Client: The target is a YdhG-like domain-containing protein: MTTVADYVASLQPPLRQLAEQLCALVDDALPEATGALWHGHPTWSLGERPGRRPVCLVKAHTSSVTFGLWRGKEVSDGSGRLRAGSRAMASVKLGDTSDLDHTLFTDWLRQAYSLEAK

The starting nanobody, numbered sequentially along its chain, is: QLQLVETGGGLVKPGGSLRLSCVVSGFSVSKYRMAWVRQAPGKELEWVSSIRSNTGFIYYEDSVKGRFTISTDNAKNTLYLQMSSLKPEDTAVYYCARVSRGIHPYDASYAHWGQGTQVTVSS

The predicted pose of the binder on its target:
């Protein structure tokens, strides 16, 4: 398993579609970032190797997908869907494709990019 | 000064093969989702295949699956379409495009296009 696409293809069908659409959304929102596996899950980073200056992650669990932002506590989120985690991180858990919001998530990602790129 | 230049088209018999190339300048093919689209005479544009080489996602329109292979050479900043088992219905002008958003074939957000290369499949 060497690419983000390989990771997604390895998932069980209910989560595979969700992760595929989420990863496509992230790719479209972050043309400046490199998407690769880091610590066994998709990570988009601005640095010269995976995990250097990371912006976001996608991680599948048994029945859900976590979409996390390294600077997520600093992201303006009018929806209230982001949940604060450790350090500066915030994330959302997604159960299926109906939980995706392209406009909202793109806005979060562009904010997270700006925070990390400075 | 973005440029996408397609080459490799030509006349080929049914069952034959061609490799199309798209040399890109002004942006890195590895940073954007890239696509091949085609237009047959008198028909609407039809999405053929797309790739995001950064993350490894590759998609094909159903009628070309198993016959066409999309790829990139990131060092040469070049997108390829290897076509095999060509059929008369593959006759079209083939365009290289940068996708602005999504993978849906009818997404009007294709941002930049080449001039196209003609593929003619005929006996």
């Amino acid at each position: 398993m060497t690419t983000v696409a390989d990771y997604v293809a390895s998932l069980q069908p209910p989560l595979r579609q969700l992760a595929e659409q989420l990863c496509a959304l992230v790719d479209d929102a972050l043309p400046e970032a490199t998407g690769a596996l880091w610590h066994g899950h998709p990570t988009w980073s601005l640095g010269e190797r995976p995990g250097r200056r990371p912006v976001c992650l996608v991680k599948a669990h048994t029945s859900s997908v976590t979409f996390g932002l390294w600077r997520g506590k600093e992201v303006s989120d009018g929806s209230g869907r982001l949940r604060a985690g450790s350090r500066a991180m915030a994330s959302v858990k997604l159960g299926d494709t109906s939980d995706l919001d392209h406009t909202l998530f793109t806005d979060w990602l562009r904010q997270a990019y700006s925070l990390e790129a400075k | 000064q973005l440029q996408l230049v397609e080459t490799g088209g030509g006349l080929v018999k049914p069952g034959g093969s061609l490799r199309l190339s798209c040399v890109v300048s002004g942006f890195s093919v590895s940073k954007y989702r890239m696509a091949w689209v085609r237009q047959a005479p008198g028909k609407e544009l039809e999405w053929v295949s797309s790739i995001r080489s950064n993350t490894g996602f590759i998609y094909y329109e159903d009628s070309v699956k198993g016959r066409f292979t999309i790829s990139t050479d990131n060092a040469k900043n070049t997108l390829y379409l290897q076509m095999s088992s060509l059929k008369p219905e593959d006759t079209a002008v083939y365009y290289c495009a940068r996708v602005s958003r999504g993978i849906h074939p009818y997404d009007a957000s294709y941002a930049h296009w080449g001039q196209g290369t003609q593929v003619t499949v005929s006996s």

Consultant: Every structure and binding outcome here comes from computation rather than measurement.

Client: What does p.Lys31Arg do in the first trial?

Consultant: It outperforms the start in silico and becomes the reference. In CDR1, lysine only grazes target Pro31, while arginine also brushes Glu32 and Ala33 in that loop. Its broader tip may reach more of the loop, though these contacts are light.

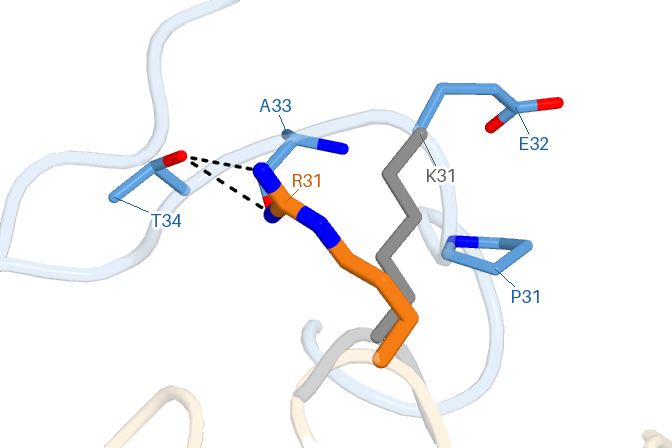
The p.Lys31Arg site, with the old side chain gray, the new one orange, and target Pro31, Glu32, Ala33 and Thr34 blue. Throughout, dashed lines are the polar contacts of just the one model drawn; only those that persist from model to model count as bonds in the text.

Client: And p.Arg52Trp, in CDR2?

Consultant: It is predicted to weaken binding greatly, so the reference stands. Arginine lies against target Ala24 and forms salt bridges with Asp27 and Asp28. The variant has no reliable pose, but a bulky, rigid indole may fit poorly against this helix.

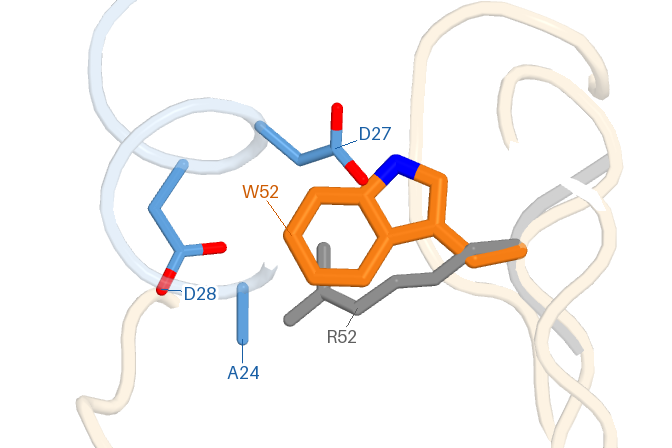
Mutation p.Arg52Trp beside target Ala24, Asp27 and Asp28.

Client: How does p.Phe57Thr fare?

Consultant: It underperforms badly in silico and is dropped. This CDR2 phenylalanine covers a hydrophobic patch of target Val4, Ala5, Val8 and Cys23. The variant cannot be placed with confidence; threonine is probably too small and polar to replace the ring.

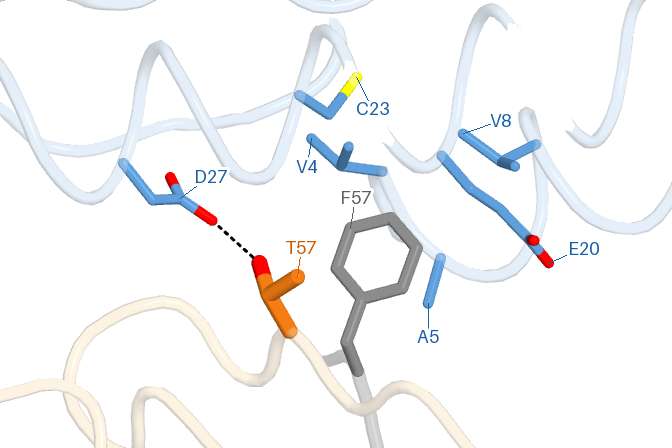
Mutation p.Phe57Thr with target Val4, Ala5, Val8, Glu20, Cys23 and Asp27.

Client: What about p.Tyr59Gly?

Consultant: That is predicted to be severely damaging, so tyrosine stays. From CDR2, it rests against target Glu20 and hydrogen-bonds to it. Glycine offers neither ring nor hydroxyl, and no dependable pose emerges.

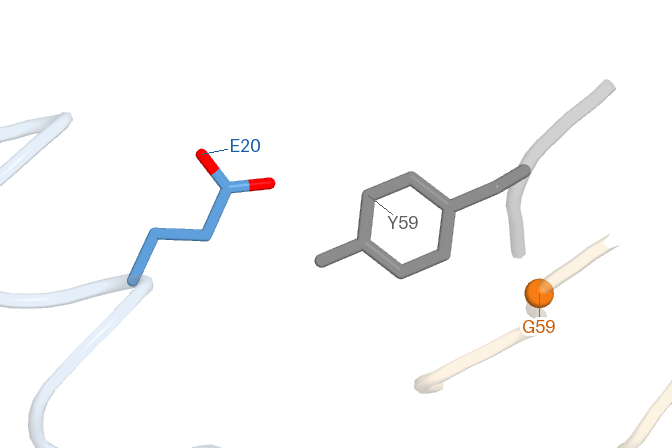
Mutation p.Tyr59Gly beside target Glu20.

Client: What happens with p.Tyr106Pro, in CDR3?

Consultant: It is predicted to be advantageous and joins Arg31 in the reference. Neither residue touches the target steadily, so the effect is probably indirect, perhaps through proline restricting the loop's shape. Binder Arg33 gains a salt bridge to target Asp28, binder Gly102 gains a backbone hydrogen bond to the same aspartate, and binder Arg101 meets target His102. In exchange, binder Arg52 loses its bridge to Asp28, and binder Asn54 loses its contacts with target Ala33 and Thr34.

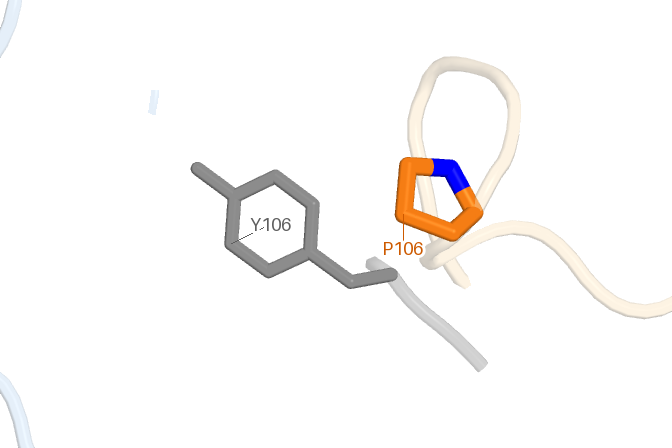
Mutation p.Tyr106Pro, with the old binder laid onto the new pose and no target residue close enough to draw.

Client: And p.Arg52Met?

Consultant: Predicted binding strengthens, and methionine is carried forward. In the outgoing reference, Arg52 lies against target Asp27 and hydrogen-bonds to its backbone, without a salt bridge. Methionine keeps the packing, while binder Arg31 and Asn54 gain hydrogen bonds to the backbone of target Ala33, and binder Arg33 settles against target Ala24. A slender, flexible chain seems to matter more here than charge.

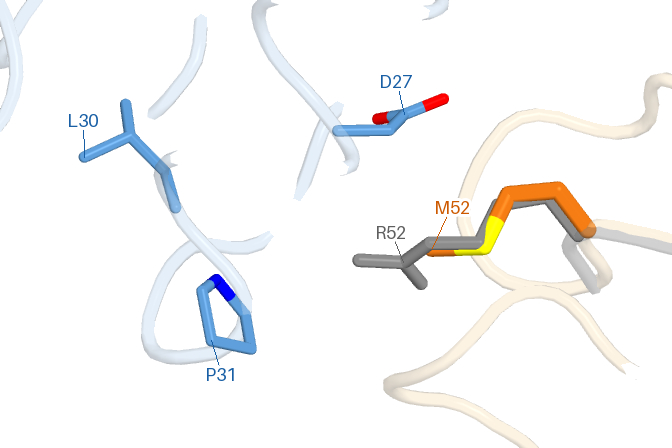
Mutation p.Arg52Met with target Asp27, Leu30 and Pro31.

Client: What does p.Met52Val do?

Consultant: It underperforms the reference by a wide margin in silico, so methionine remains. Valine scarcely reaches target Asp27, suggesting that hydrophobicity without length is insufficient. Binder Arg31 also loses its hydrogen bond to target Thr34, and binder Tyr59 lets go of target Glu20.

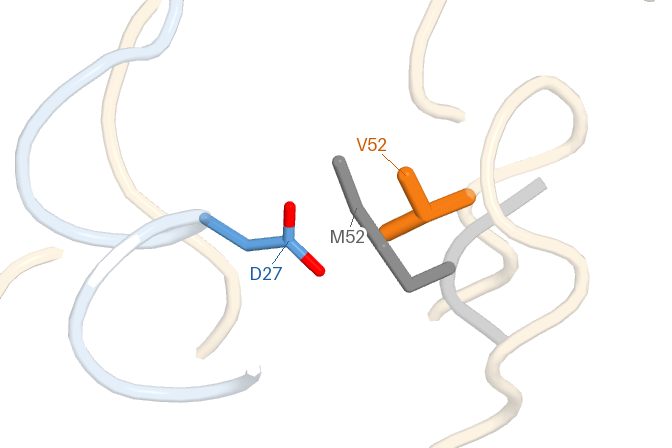
Mutation p.Met52Val beside target Asp27.

Client: How about p.Phe57Ile?

Consultant: A large loss of binding is predicted, and phenylalanine is retained. The variant yields no trustworthy pose. Isoleucine is hydrophobic too, so the target's Val4, Ala5, Val8 and Cys23 patch may need the breadth and flatness of a ring.

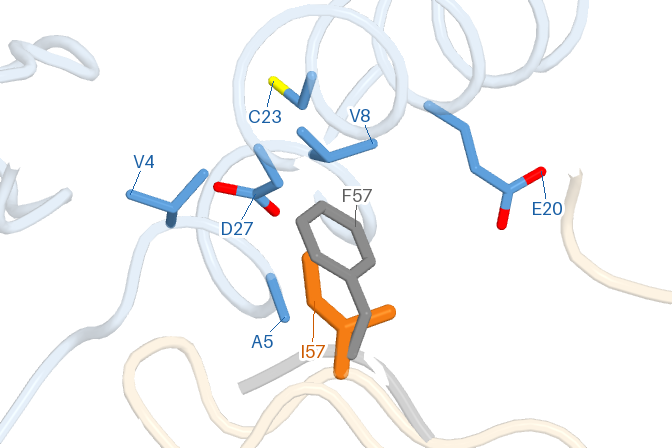
Mutation p.Phe57Ile, laid onto the earlier design's pose, with target Val4, Ala5, Val8, Glu20, Cys23 and Asp27.

Client: And the trial of p.Tyr59Lys?

Consultant: It is predicted to be highly damaging and is set aside. Lysine could in principle pair with target Glu20, yet it makes no lasting target contact. The pose shifts, and binder Arg33 loses its salt bridge to target Asp28. Opposite charge apparently cannot replace tyrosine's packing and hydrogen bond.

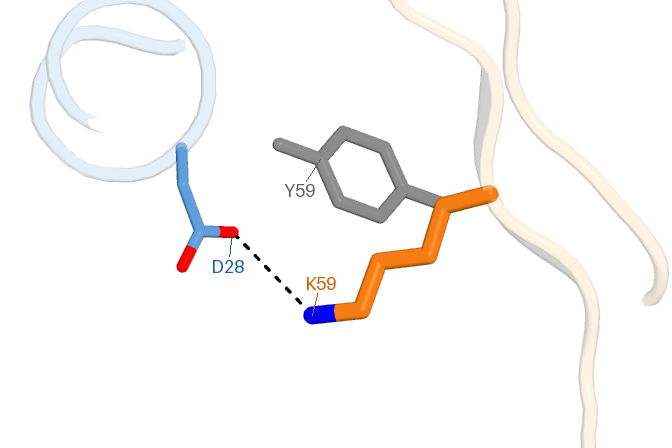
Mutation p.Tyr59Lys, with the old binder laid onto the new pose and target Asp28 drawn.

Client: What comes of p.Arg33Lys, in CDR1?

Consultant: In silico it underperforms heavily, leaving the reference unchanged. Arginine rests on target Ala24 and bridges both Asp27 and Asp28. Lysine hydrogen-bonds to the Ala24 backbone but bridges only Asp28. Arginine's forked guanidinium probably serves neighbouring carboxylates better than a single amine can.

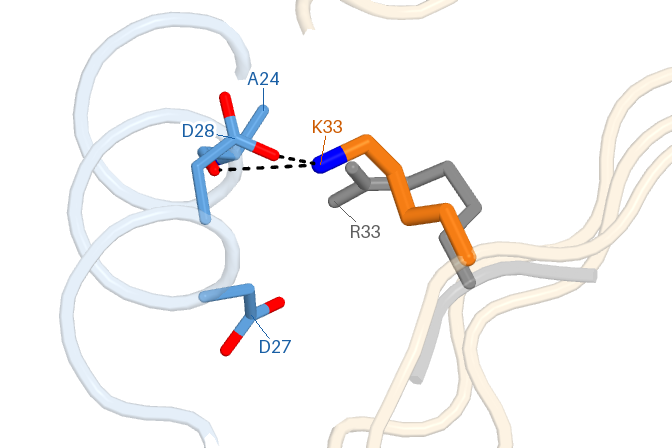
Mutation p.Arg33Lys with target Ala24, Asp27 and Asp28.

Client: What about p.Gly102Gln, in CDR3?

Consultant: It is predicted to weaken binding, so glycine stays. The backbone hydrogen bond to target Asp28 survives, and binder His104 gains contact with target Gln21. The contacts do not explain the decline.

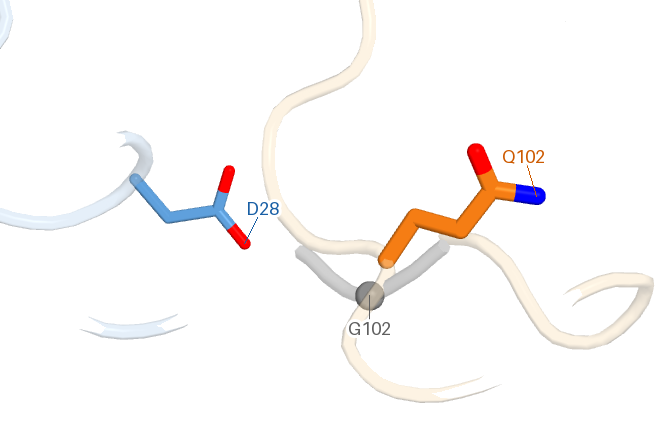
Mutation p.Gly102Gln beside target Asp28.

Client: How does p.Thr55Tyr do, in CDR2?

Consultant: Predicted binding falls sharply, and the mutation is dropped. Threonine nestles among target Val4, Asp27, Gly35 and Trp44, hydrogen-bonding to Asp27 and, backbone to backbone, to Ala5. Tyrosine touches target Val4, Cys23 and Asp27 and hydrogen-bonds to Asp27 and Trp44, but loses the Ala5 bond.

Its CDR2 neighbours gain some contacts, yet binder Arg31, Tyr32 and Asn54 lose theirs with target Thr34, Pro31 and Ala33, respectively. The large ring may lever the binder away from that loop.

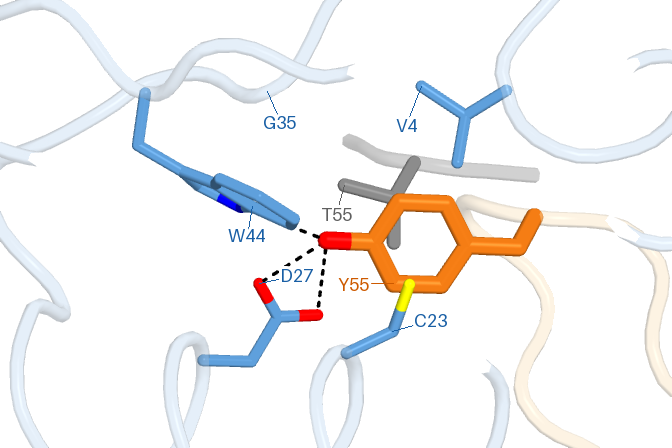
Mutation p.Thr55Tyr with target Val4, Cys23, Asp27, Gly35 and Trp44.

Client: And p.Tyr32Gly?

Consultant: It is predicted to be very damaging, so the reference holds. This CDR1 tyrosine leans on target Pro31, a common pairing of aromatic and proline rings. The variant has no reliable pose; glycine removes that surface and may also loosen CDR1.

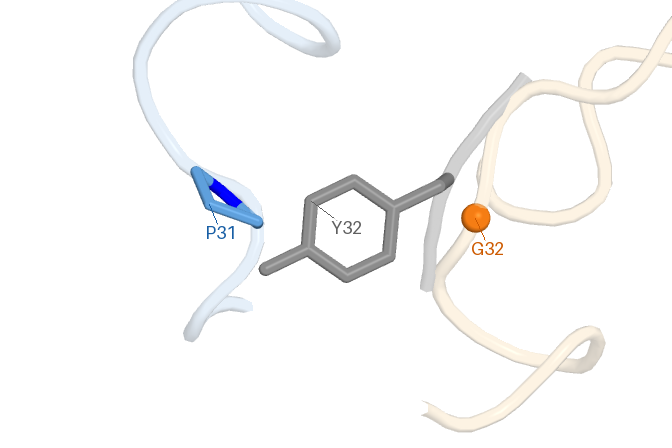
Mutation p.Tyr32Gly, laid onto the earlier design's pose, beside target Pro31.

Client: What does p.Thr55Ser do?

Consultant: It underperforms in silico and is not kept. Serine preserves the hydrogen bonds to target Ala5 and Asp27 and the contact with Val4, but loses the packing against Asp27, Gly35 and Trp44. Threonine's methyl group likely fills a small space that serine leaves empty.

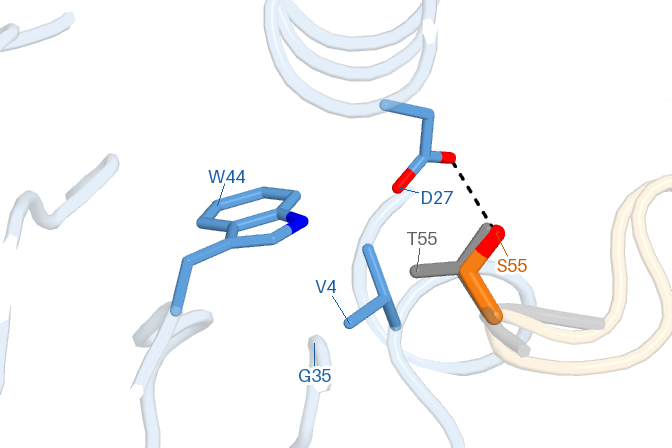
Mutation p.Thr55Ser with target Val4, Asp27, Gly35 and Trp44.

Client: How about p.Arg31Val?

Consultant: Binding is predicted to be much weaker, so arginine remains. In the reference, it hydrogen-bonds to target Thr34 and the Ala33 backbone, whereas valine only sits against target Pro31. Binder Asn54 also loses its packing against Thr34, and binder Tyr59 its hydrogen bond to target Glu20. Together with the lysine comparison, this suggests that the target loop favors long reach and a broad hydrogen-bonding tip.

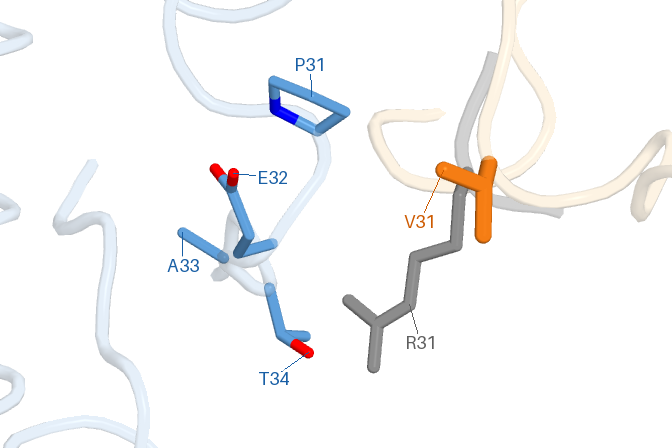
Mutation p.Arg31Val with target Pro31, Glu32, Ala33 and Thr34.

Client: Which design ranks best overall?

Consultant: The one carrying p.Lys31Arg/p.Arg52Met/p.Tyr106Pro, which far outperforms the start in silico and has a confidently predicted interface.

Its sequence is: QLQLVETGGGLVKPGGSLRLSCVVSGFSVSRYRMAWVRQAPGKELEWVSSIMSNTGFIYYEDSVKGRFTISTDNAKNTLYLQMSSLKPEDTAVYYCARVSRGIHPPDASYAHWGQGTQVTVSS

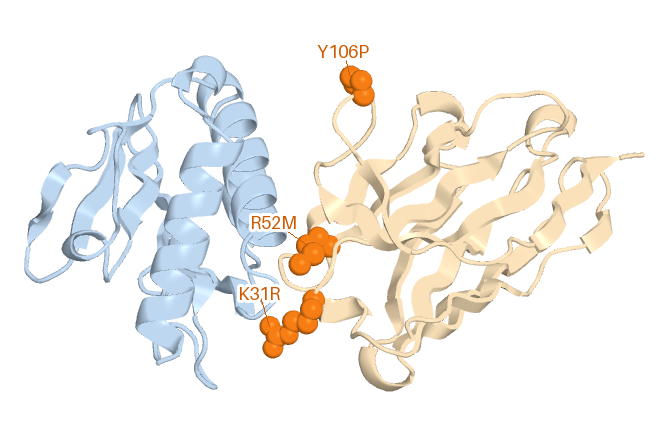
The whole final complex, with the target pale blue, the binder pale orange and side chains that differ from the start as orange spheres.

Client: What does this target want from a binder?

Consultant: Along the target's helices, the predictions favor binder Phe57 on the hydrophobic patch, Tyr59 against target Glu20, and binder Arg33 spanning target Asp27 and Asp28. Nearby, they prefer flexible methionine at binder position 52 and compact threonine, with both hydroxyl and methyl, at 55. The target loop from Pro31 to Thr34 is best served by the ring of binder Tyr32 and hydrogen bonds from Arg31. Binder Asn54 also bonds there, but no trial varies it. In CDR3, Gly102 and Pro106 are preferred, the proline without steady target contact.

The predictions argue against removing the aromatic rings at binder positions 32, 57 and 59, putting bulky rings at 52 or 55, or shortening Arg31 or Met52 to valine. Even conservative swaps, such as lysine at 33 or serine at 55, are expected to cost binding.